# Side-chain substitutions in an antibody Fv directed at CopZ

The target was the copper chaperone CopZ from Picrophilus oshimae.

Target sequence: MTKMKVTLKVYGMTCDDCVLHVKKGLEQVGKNVKVSIDGNASLEIDDSIDPYKIPSLEVFSGRYKAQVREIKDE

Starting Fv, numbered sequentially along each chain: VH: QVQLKESGPGLVAPSQSLSITCTVSGFSLTDLSVHWVRQPPGKGLEWLGIIYGAGAKRYDSALMSRLSISKDNSKSQVFLKMNSLQSTDTAMYYCASAFVGMFSSLEYWGQGTLVTVSA VL: DVLMTQTPLSLPVSLGDQASISCRSSQIILDVFGYDELEWYLQKPGQSPKLLIYKASERASGVPDRFSGSGSGTDFTLKISGVEAEDLGVYYCFQGQPRSSTFGGGTQLEIK

Computed backbone of the complex, before any changes:
């Protein structure tokens, strides 16, 4: 299986607990998840997953929002 | 709304390459996922591949060694290239799209362009 | 790869009848977001396909409510209540997961 590396901008994080919550949400769909308080996030997903549906995860249904910035084939 | 139109060569000889252009109007290609689909005469629909708004691509596994999808955002054009054509590649070729992030895949379709592979 | 099997291959009906078309996938197609990525398309003679249903049961814009989709997992059904002449053509199911996207073989809806 091939993988995609997806870069996101995440809005609404104001503290370290927010970062951890978002990271756990992203780990439901990907591996090697990195989330920083400045709103930058990245993860690796299986290429059977539509990266543009990541913002529809439950973790982004409330105070946190996400936007896909970049998709790299790996 | 999104409008798509395919333009292709019509008749192509076996072993040659196919190039088809999908011209998109109404929206930026960065807002769309664009798919290629073909239909051999009298047969069913066959998905070929996708190019995402951000430019990443995926291909049907059986055809991926012969397919290439690319785009030029500034010209609003998406390109399909297929190498090593055979008569079984004769088909109506469509481009189809949806907005990125939508749960529907092929909401907007071009009219299709017929490509015949014959000596 | 996912195989999509439609039945029947041909469905003769009288106008006003209910039609029912089955689509079965070789694998569960529920995505990680909690939705079945199952879509239905109609191709009328001489025309491009048109989206009818997405997410197994959601009607696309402008699609009459006589079209309804149901099912989950591997078994999906399109029902057409009160078939009209404009409904004639070939119906395709489609599994929309990236890279593995696949059409069913089609079901021709035709007049008896």
């Amino acid at each position: 299986m091939t993988k995609m590396k997806v870069t996101l901008k995440v809005y609404g994080m104001t503290c370290d607990d927010c970062v951890l919550h978002v990271k756990k949400g992203l780990e439901q769909v990907g591996k090697n998840v990195k989330v920083s308080i400045d709103g930058n996030a990245s993860l690796e997903i299986d290429d059977s997953i539509d990266p543009y549906k990541i913002p529809s995860l439950e973790v982004f249904s409330g105070r946190y929002k996400a936007q896909v910035r970049e998709i790299k084939d790996e | 709304q999104v409008q798509l139109k395919e333009s292709g060569p019509g008749l192509v000889a076996p072993s040659q390459s196919l190039s088809i252009t999908c011209t998109v109007s109404g929206f930026s290609l960065t807002d769309l996922s664009v798919h290629w689909v073909r239909q051999p005469p009298g047969k069913g629909l066959e998905w070929l591949g996708i190019i995402y708004g951000a430019g990443a691509k995926r291909y049907d596994s059986a055809l991926m060694s012969r397919l290439s999808i690319s785009k030029d955002n500034s010209k609003s054009q998406v390109f399909l290239k297929m190498n090593s054509l055979q008569s079984t590649d004769t088909a109506m070729y469509y481009c189809a799209s949806a907005f990125v992030g939508m749960f529907s895949s092929l909401e907007y379709w071009g009219q299709g362009t017929l490509v015949t592979v014959s000596a | 790869d996912v195989l999509m099997t439609q039945t029947p291959l041909s469905l003769p009906v009288s106008l006003g009848d209910q039609a029912s078309i089955s689509c079965r996938s070789s694998q569960i197609i529920l995505d990680v977001f909690g939705y079945d990525e199952l879509e239905w398309y109609l191709q009328k003679p001489g025309q491009s396909p048109k989206l009818l249903i997405y997410k197994a049961s959601e009607r696309a814009s402008g699609v009459p409510d006589r079209f309804s989709g149901s099912g989950s997992g591997t078994d999906f059904t399109l029902k057409i209540s009160g078939v009209e002449a404009e409904d004639l053509g070939v119906y395709y199911c489609f599994q929309g997961q990236p890279r593995s996207s696949t059409f069913g073989g089609g079901t021709q809806l035709e007049i008896k």

All structures were computed rather than measured, so every effect on binding is a prediction.

## The heavy-chain loops and the light-chain edge

The first round combined heavy-chain Y to N at position 52 with G to I at position 101. Built from the starting design, which served as the initial template, the variant was the weaker predicted binder. Heavy-chain Y52, in CDR-H2, had rested against target P51 and Y52, while G101, in CDR-H3, only grazed target Y52 and K53. The variant could not be placed reliably on the target. Losing the aromatic ring may have mattered, but the two substitutions could not be separated.

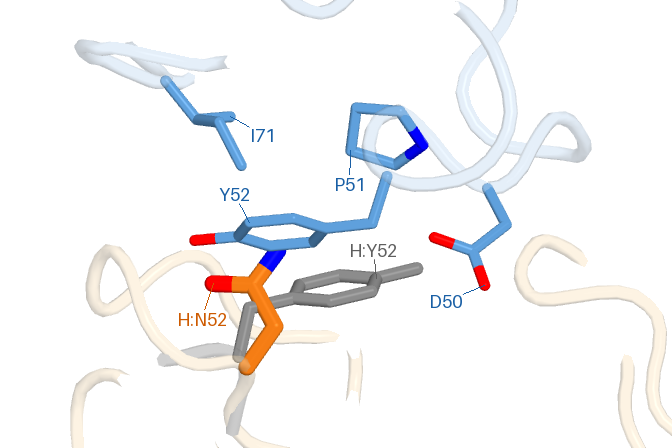
Heavy-chain Y to N at position 52, laid onto the earlier pose near target D50, P51, Y52 and I71, with the old side chain gray, the new one orange and target residues blue. Throughout, dashed lines are the polar contacts of just the one model drawn; the discussion ignores those that don't recur across predictions.

Heavy-chain A to L at position 54 raised predicted affinity. The alanine, in CDR-H2, had made a backbone hydrogen bond to target Y52 and touched target I71. Leucine kept both, and also packed against target Y52 and the strand residues V68, R69 and E70. The longer nonpolar side chain probably buried surface that a methyl group could not reach. This variant became the template.

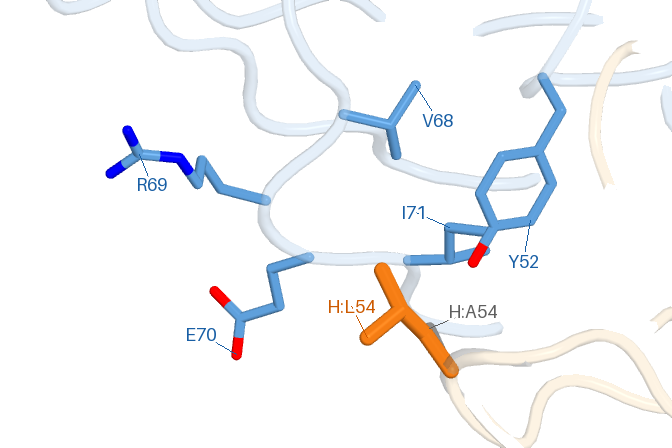
Heavy-chain A to L at position 54, with target Y52, V68, R69, E70 and I71.

For heavy-chain D to E at position 31 together with light-chain V to I at position 32, the verdict was likely worse binding. Neither acidic residue, in CDR-H1, made a lasting contact with CopZ. In CDR-L1, isoleucine met target V29 and I49 just as valine had. The contacts did not explain the loss, and the template was kept.

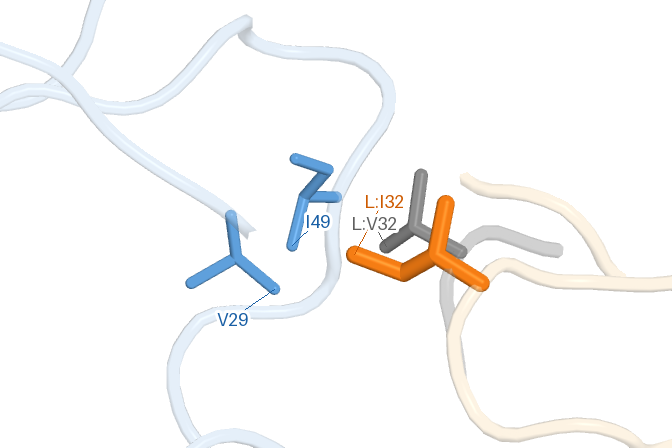
Light-chain V to I at position 32, with target V29 and I49.

## Around target P51, Y52 and K53

After heavy-chain G to K at position 53 and F to W at position 103, the binder showed a large loss in computed affinity relative to the template. Heavy-chain G53 had lain just within reach of target Y52, and F103, in CDR-H3, had leaned on target K53. No dependable pose emerged for the variant. Both substitutions added bulk close to the target, so crowding was plausible, although neither could be singled out.

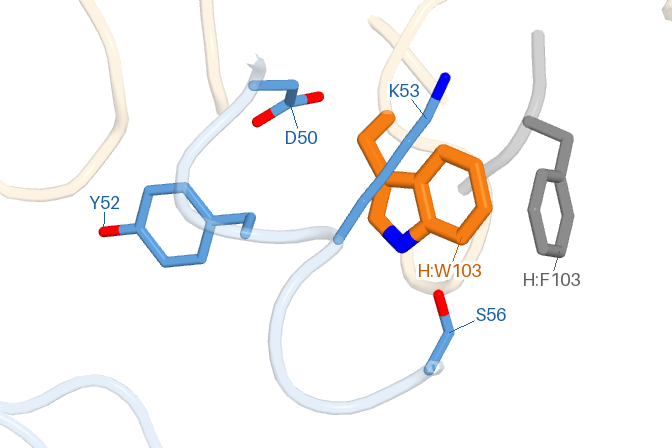
Heavy-chain F to W at position 103, laid onto the earlier pose near target D50, Y52, K53 and S56.

The next round evaluated heavy-chain Y to G at position 52 with F to R at position 103, and the result was predicted to bind far more loosely than the template. Again the pose was uncertain. Glycine removed the ring that had covered target P51 and Y52, and arginine put a positive charge where phenylalanine had met target K53. Either could have destabilized the complex, and neither was carried forward.

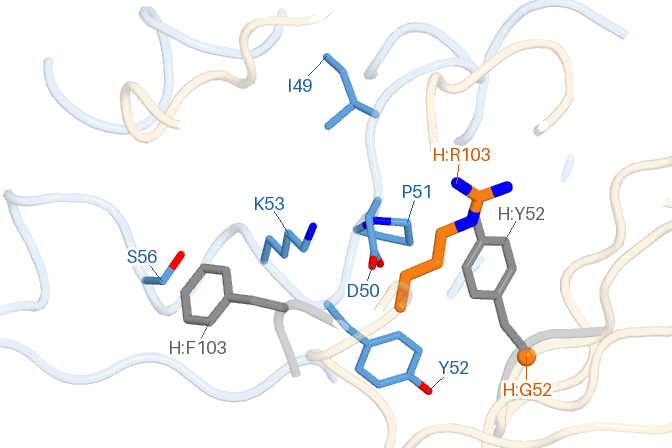
Heavy-chain F to R at position 103 and Y to G at position 52, laid onto the earlier pose near target I49, D50, P51, Y52, K53 and S56.

With heavy-chain Y to W at position 52 and A to I at position 56, modelled binding went up against the template. Tryptophan preserved the packing on target P51 and Y52 and extended it to M4, while isoleucine took over alanine's contact with target I71. Nearby, heavy-chain R58 ceased to pack against target M4 and D47. Greater nonpolar coverage by CDR-H2 probably explained the gain, though the credit could not be divided. Both substitutions entered the template.

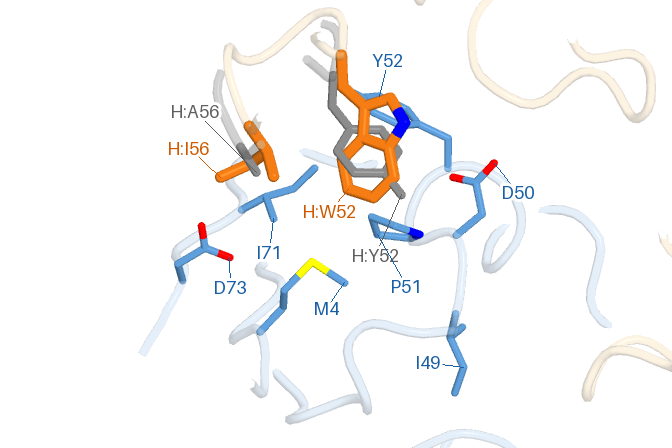
Heavy-chain Y to W at position 52 and A to I at position 56, with target M4, I49, D50, P51, Y52, I71 and D73.

A variant with heavy-chain S to H at position 33 was then built from that template, and was the stronger predicted binder. The serine, in CDR-H1, had no persistent partner, whereas histidine reached target Y52. In addition, heavy-chain W52 now touched target I71, and heavy-chain I56 touched target D73. The imidazole ring seemed to help enclose the target tyrosine, and it was retained.

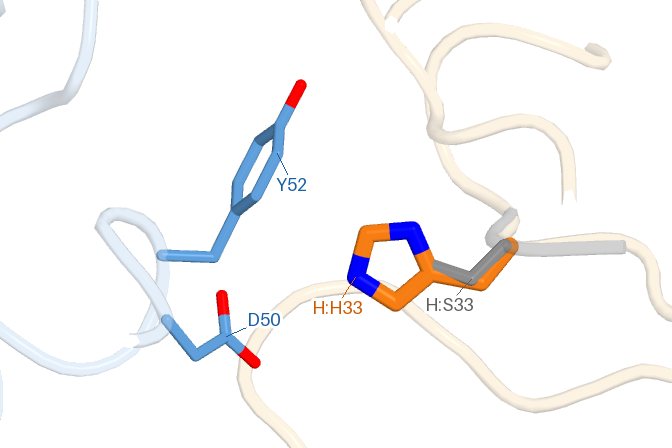
Heavy-chain S to H at position 33, with target D50 and Y52.

## The light-chain loops and CDR-H3

Light-chain I to L at position 29 increased computed affinity. Neither isomer at this CDR-L1 position was in sustained contact with CopZ, so the contacts offered no explanation. An effect on loop shape was possible but not demonstrated. The leucine joined the template.

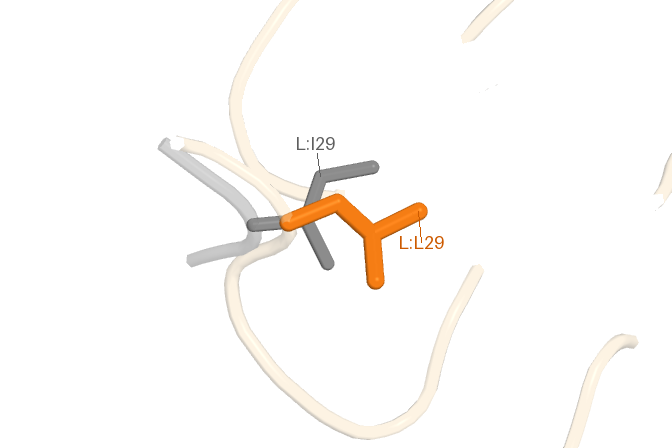
Light-chain I to L at position 29, with no target residue near enough to be drawn.

For light-chain P to D at position 98, the prediction was much worse binding. The proline, in CDR-L3, had nestled against the target loop formed by S48, I49 and D50. Aspartate gave up this packing and brought its negative charge close to target D50. Heavy-chain H33 gained a hydrogen bond to target D50, heavy-chain R58 gained one to the backbone of target D47, and heavy-chain F103 reached target S56, while heavy-chain L54 left target E70. The new contacts apparently could not offset repulsion and lost packing, and proline stayed.

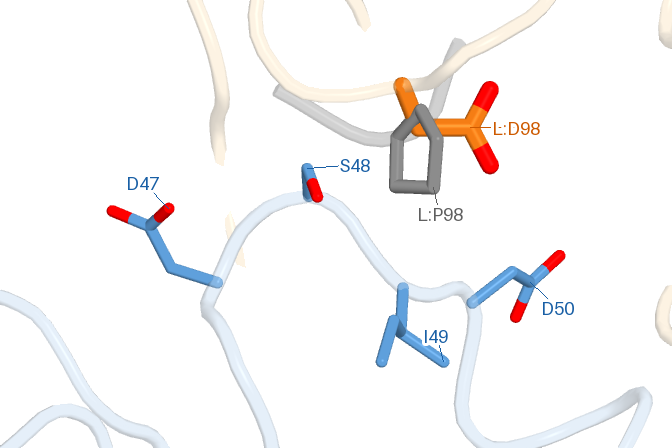
Light-chain P to D at position 98, with target D47, S48, I49 and D50.

After heavy-chain G to D at position 101 and light-chain D to N at position 31, the binder showed a gain in predicted affinity over the template. Heavy-chain D101 only brushed target K53, and light-chain position 31 had no regular contact before or after. Neighbouring heavy-chain V100 gained a backbone hydrogen bond to target K53. A negative charge near that lysine may have helped, but no salt bridge was seen and neither substitution was tested alone. Both were carried forward.

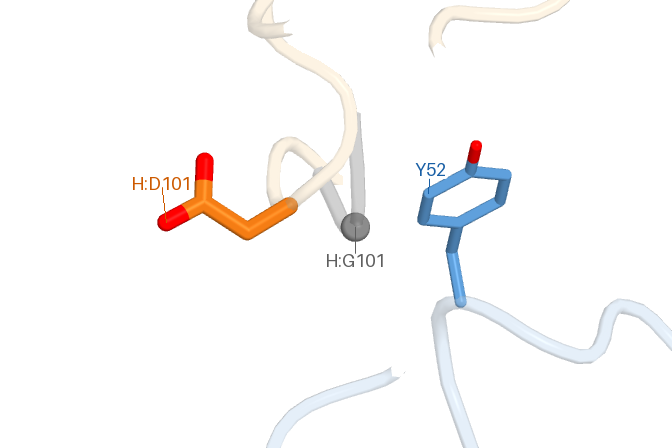
Heavy-chain G to D at position 101, with target Y52.

The following round examined heavy-chain R to G at position 58 with F to G at position 103, which gave a looser modelled binder than the template. It lost both the salt bridge from heavy-chain R58 to target D73 and the phenyl ring's packing on target K53. The surroundings of that lysine rearranged: its hydrogen bonds to the heavy-chain backbone at V100 and M102 gave way to one at D101, light-chain Y35 packed against it, and light-chain K55 brought a like charge near. Light-chain P98 also slipped off target I49. Either truncation could have contributed, and both were discarded.

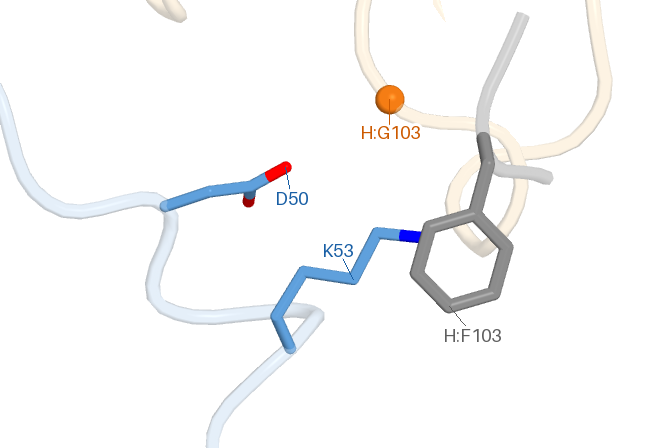
Heavy-chain F to G at position 103, with the old binder laid onto the new pose near target D50 and K53.

With heavy-chain F to M at position 103 alone, predicted binding was about level with the template. Methionine lay against target K53 as phenylalanine had, although the backbone hydrogen bond from heavy-chain V100 to that lysine disappeared. The position thus seemed to need a moderately large nonpolar group, aromatic or not, against the lysine's hydrocarbon stem. The template kept phenylalanine.

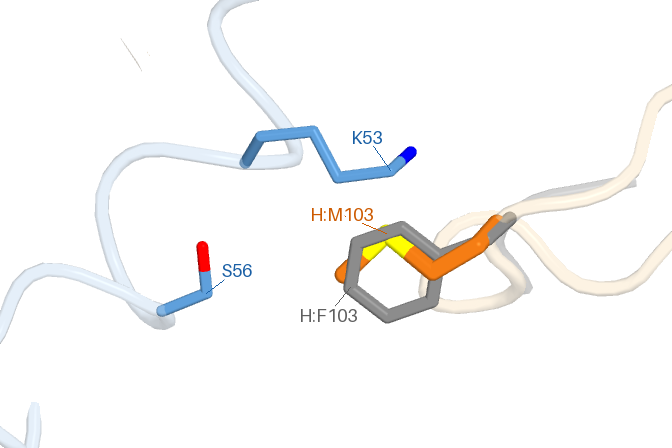
Heavy-chain F to M at position 103, with target K53 and S56.

## CDR-H2 and the target strand around I71

Pairing heavy-chain L to S at position 54 with V to Y at position 100 gave a weaker predicted binder than the template. Leucine had packed on target Y52, E70 and I71 and made a backbone hydrogen bond to that tyrosine, whereas serine scarcely reached it. Heavy-chain Y100 still touched target Y52 but lacked valine's backbone hydrogen bond to target K53. The lost leucine contacts were a plausible cause, although Y100 may have shared the blame. Neither substitution was kept.

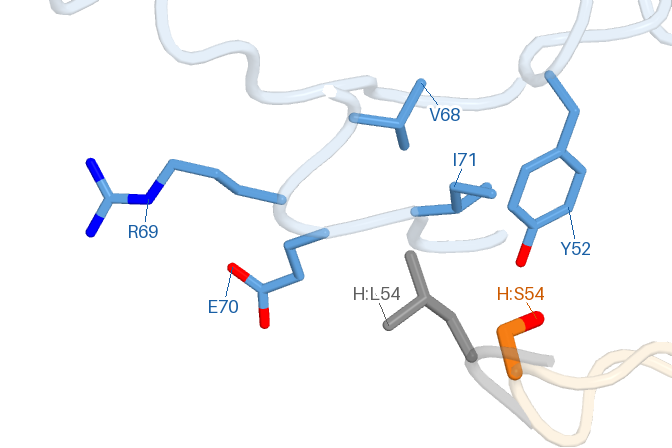
Heavy-chain L to S at position 54, with target Y52, V68, R69, E70 and I71.

Heavy-chain L to N at position 54, made alone, lowered computed affinity. Asparagine kept the backbone hydrogen bond to target Y52 and the contact with target I71, and added a hydrogen bond to the I71 backbone. However, it no longer packed on target Y52 or E70. Heavy-chain W52 also lost target I71, while heavy-chain F103 gained target S56. Since alanine had likewise fared worse than leucine, broad nonpolar contact appeared more valuable here than an extra hydrogen bond. Leucine remained.

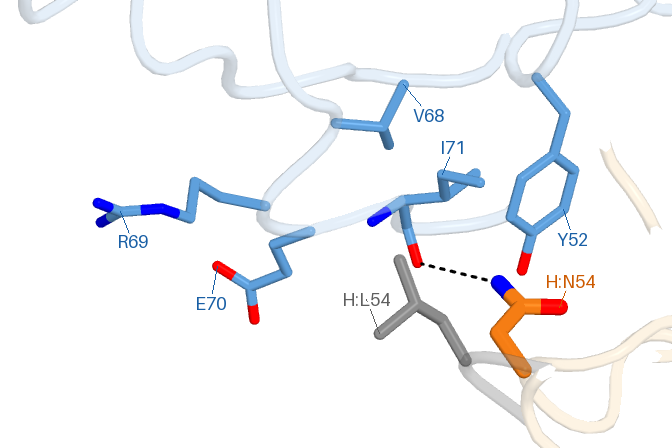
Heavy-chain L to N at position 54, with target Y52, V68, R69, E70 and I71.

For heavy-chain I to P at position 56, the verdict was likely little change in binding. Proline held the contact with target I71 but not that with D73. Heavy-chain L54 picked up target R69, and heavy-chain V100 lost its backbone hydrogen bond to target K53. Covering I71 appeared to be enough at this position, and the template was left unchanged.

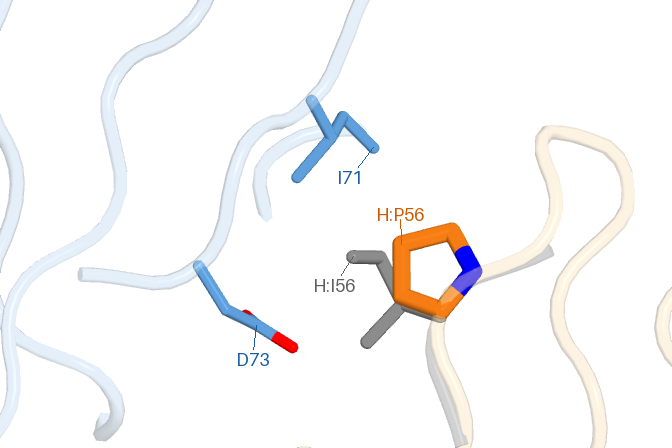
Heavy-chain I to P at position 56, with target I71 and D73.

## What CopZ asked of a binder

The best design was the template established in the tenth round. It carried heavy-chain H33, W52, L54, I56 and D101 and light-chain L29 and N31. It was predicted to bind far better than the starting design, with a confidently modelled interface.

Final Fv: VH: QVQLKESGPGLVAPSQSLSITCTVSGFSLTDLHVHWVRQPPGKGLEWLGIIWGLGIKRYDSALMSRLSISKDNSKSQVFLKMNSLQSTDTAMYYCASAFVDMFSSLEYWGQGTLVTVSA VL: DVLMTQTPLSLPVSLGDQASISCRSSQILLNVFGYDELEWYLQKPGQSPKLLIYKASERASGVPDRFSGSGSGTDFTLKISGVEAEDLGVYYCFQGQPRSSTFGGGTQLEIK

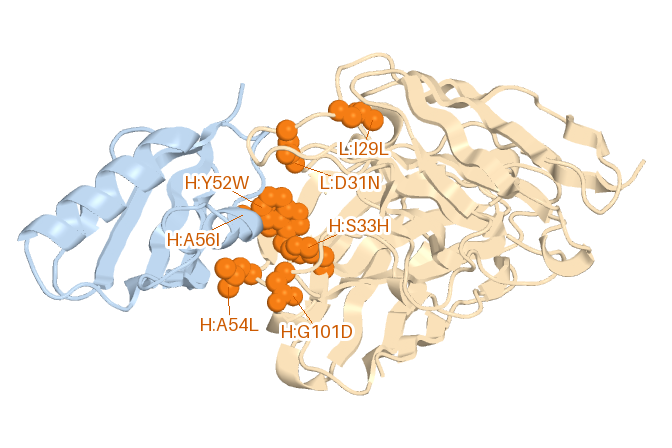
The whole final complex, with the target pale blue, the binder pale orange and side chains differing from the start as orange spheres.

The predictions favored enclosing target P51, Y52 and I71 with rings and nonpolar side chains: a large aromatic residue at heavy-chain position 52, leucine at 54, histidine at 33, and isoleucine or proline at 56. Against target K53, they favored phenylalanine or methionine at heavy-chain position 103, accompanied by CDR-H3 backbone hydrogen bonds, of which the one from V100 seemed dispensable.

On the light chain, they favored keeping P98 against the target loop from S48 to D50. Light-chain F33, which covered target I49, K53, I54 and L57, was never varied. Nor was light-chain R99, which formed salt bridges with target D46 and D47, complementing the one between heavy-chain R58 and target D73.

The clearest things to avoid were an acidic residue at light-chain position 98, beside target D50, and a polar replacement for heavy-chain L54. Small residues at heavy-chain position 52, and tryptophan, arginine or glycine at 103, also accompanied predicted losses, but only in paired substitutions, so those cautions were less certain.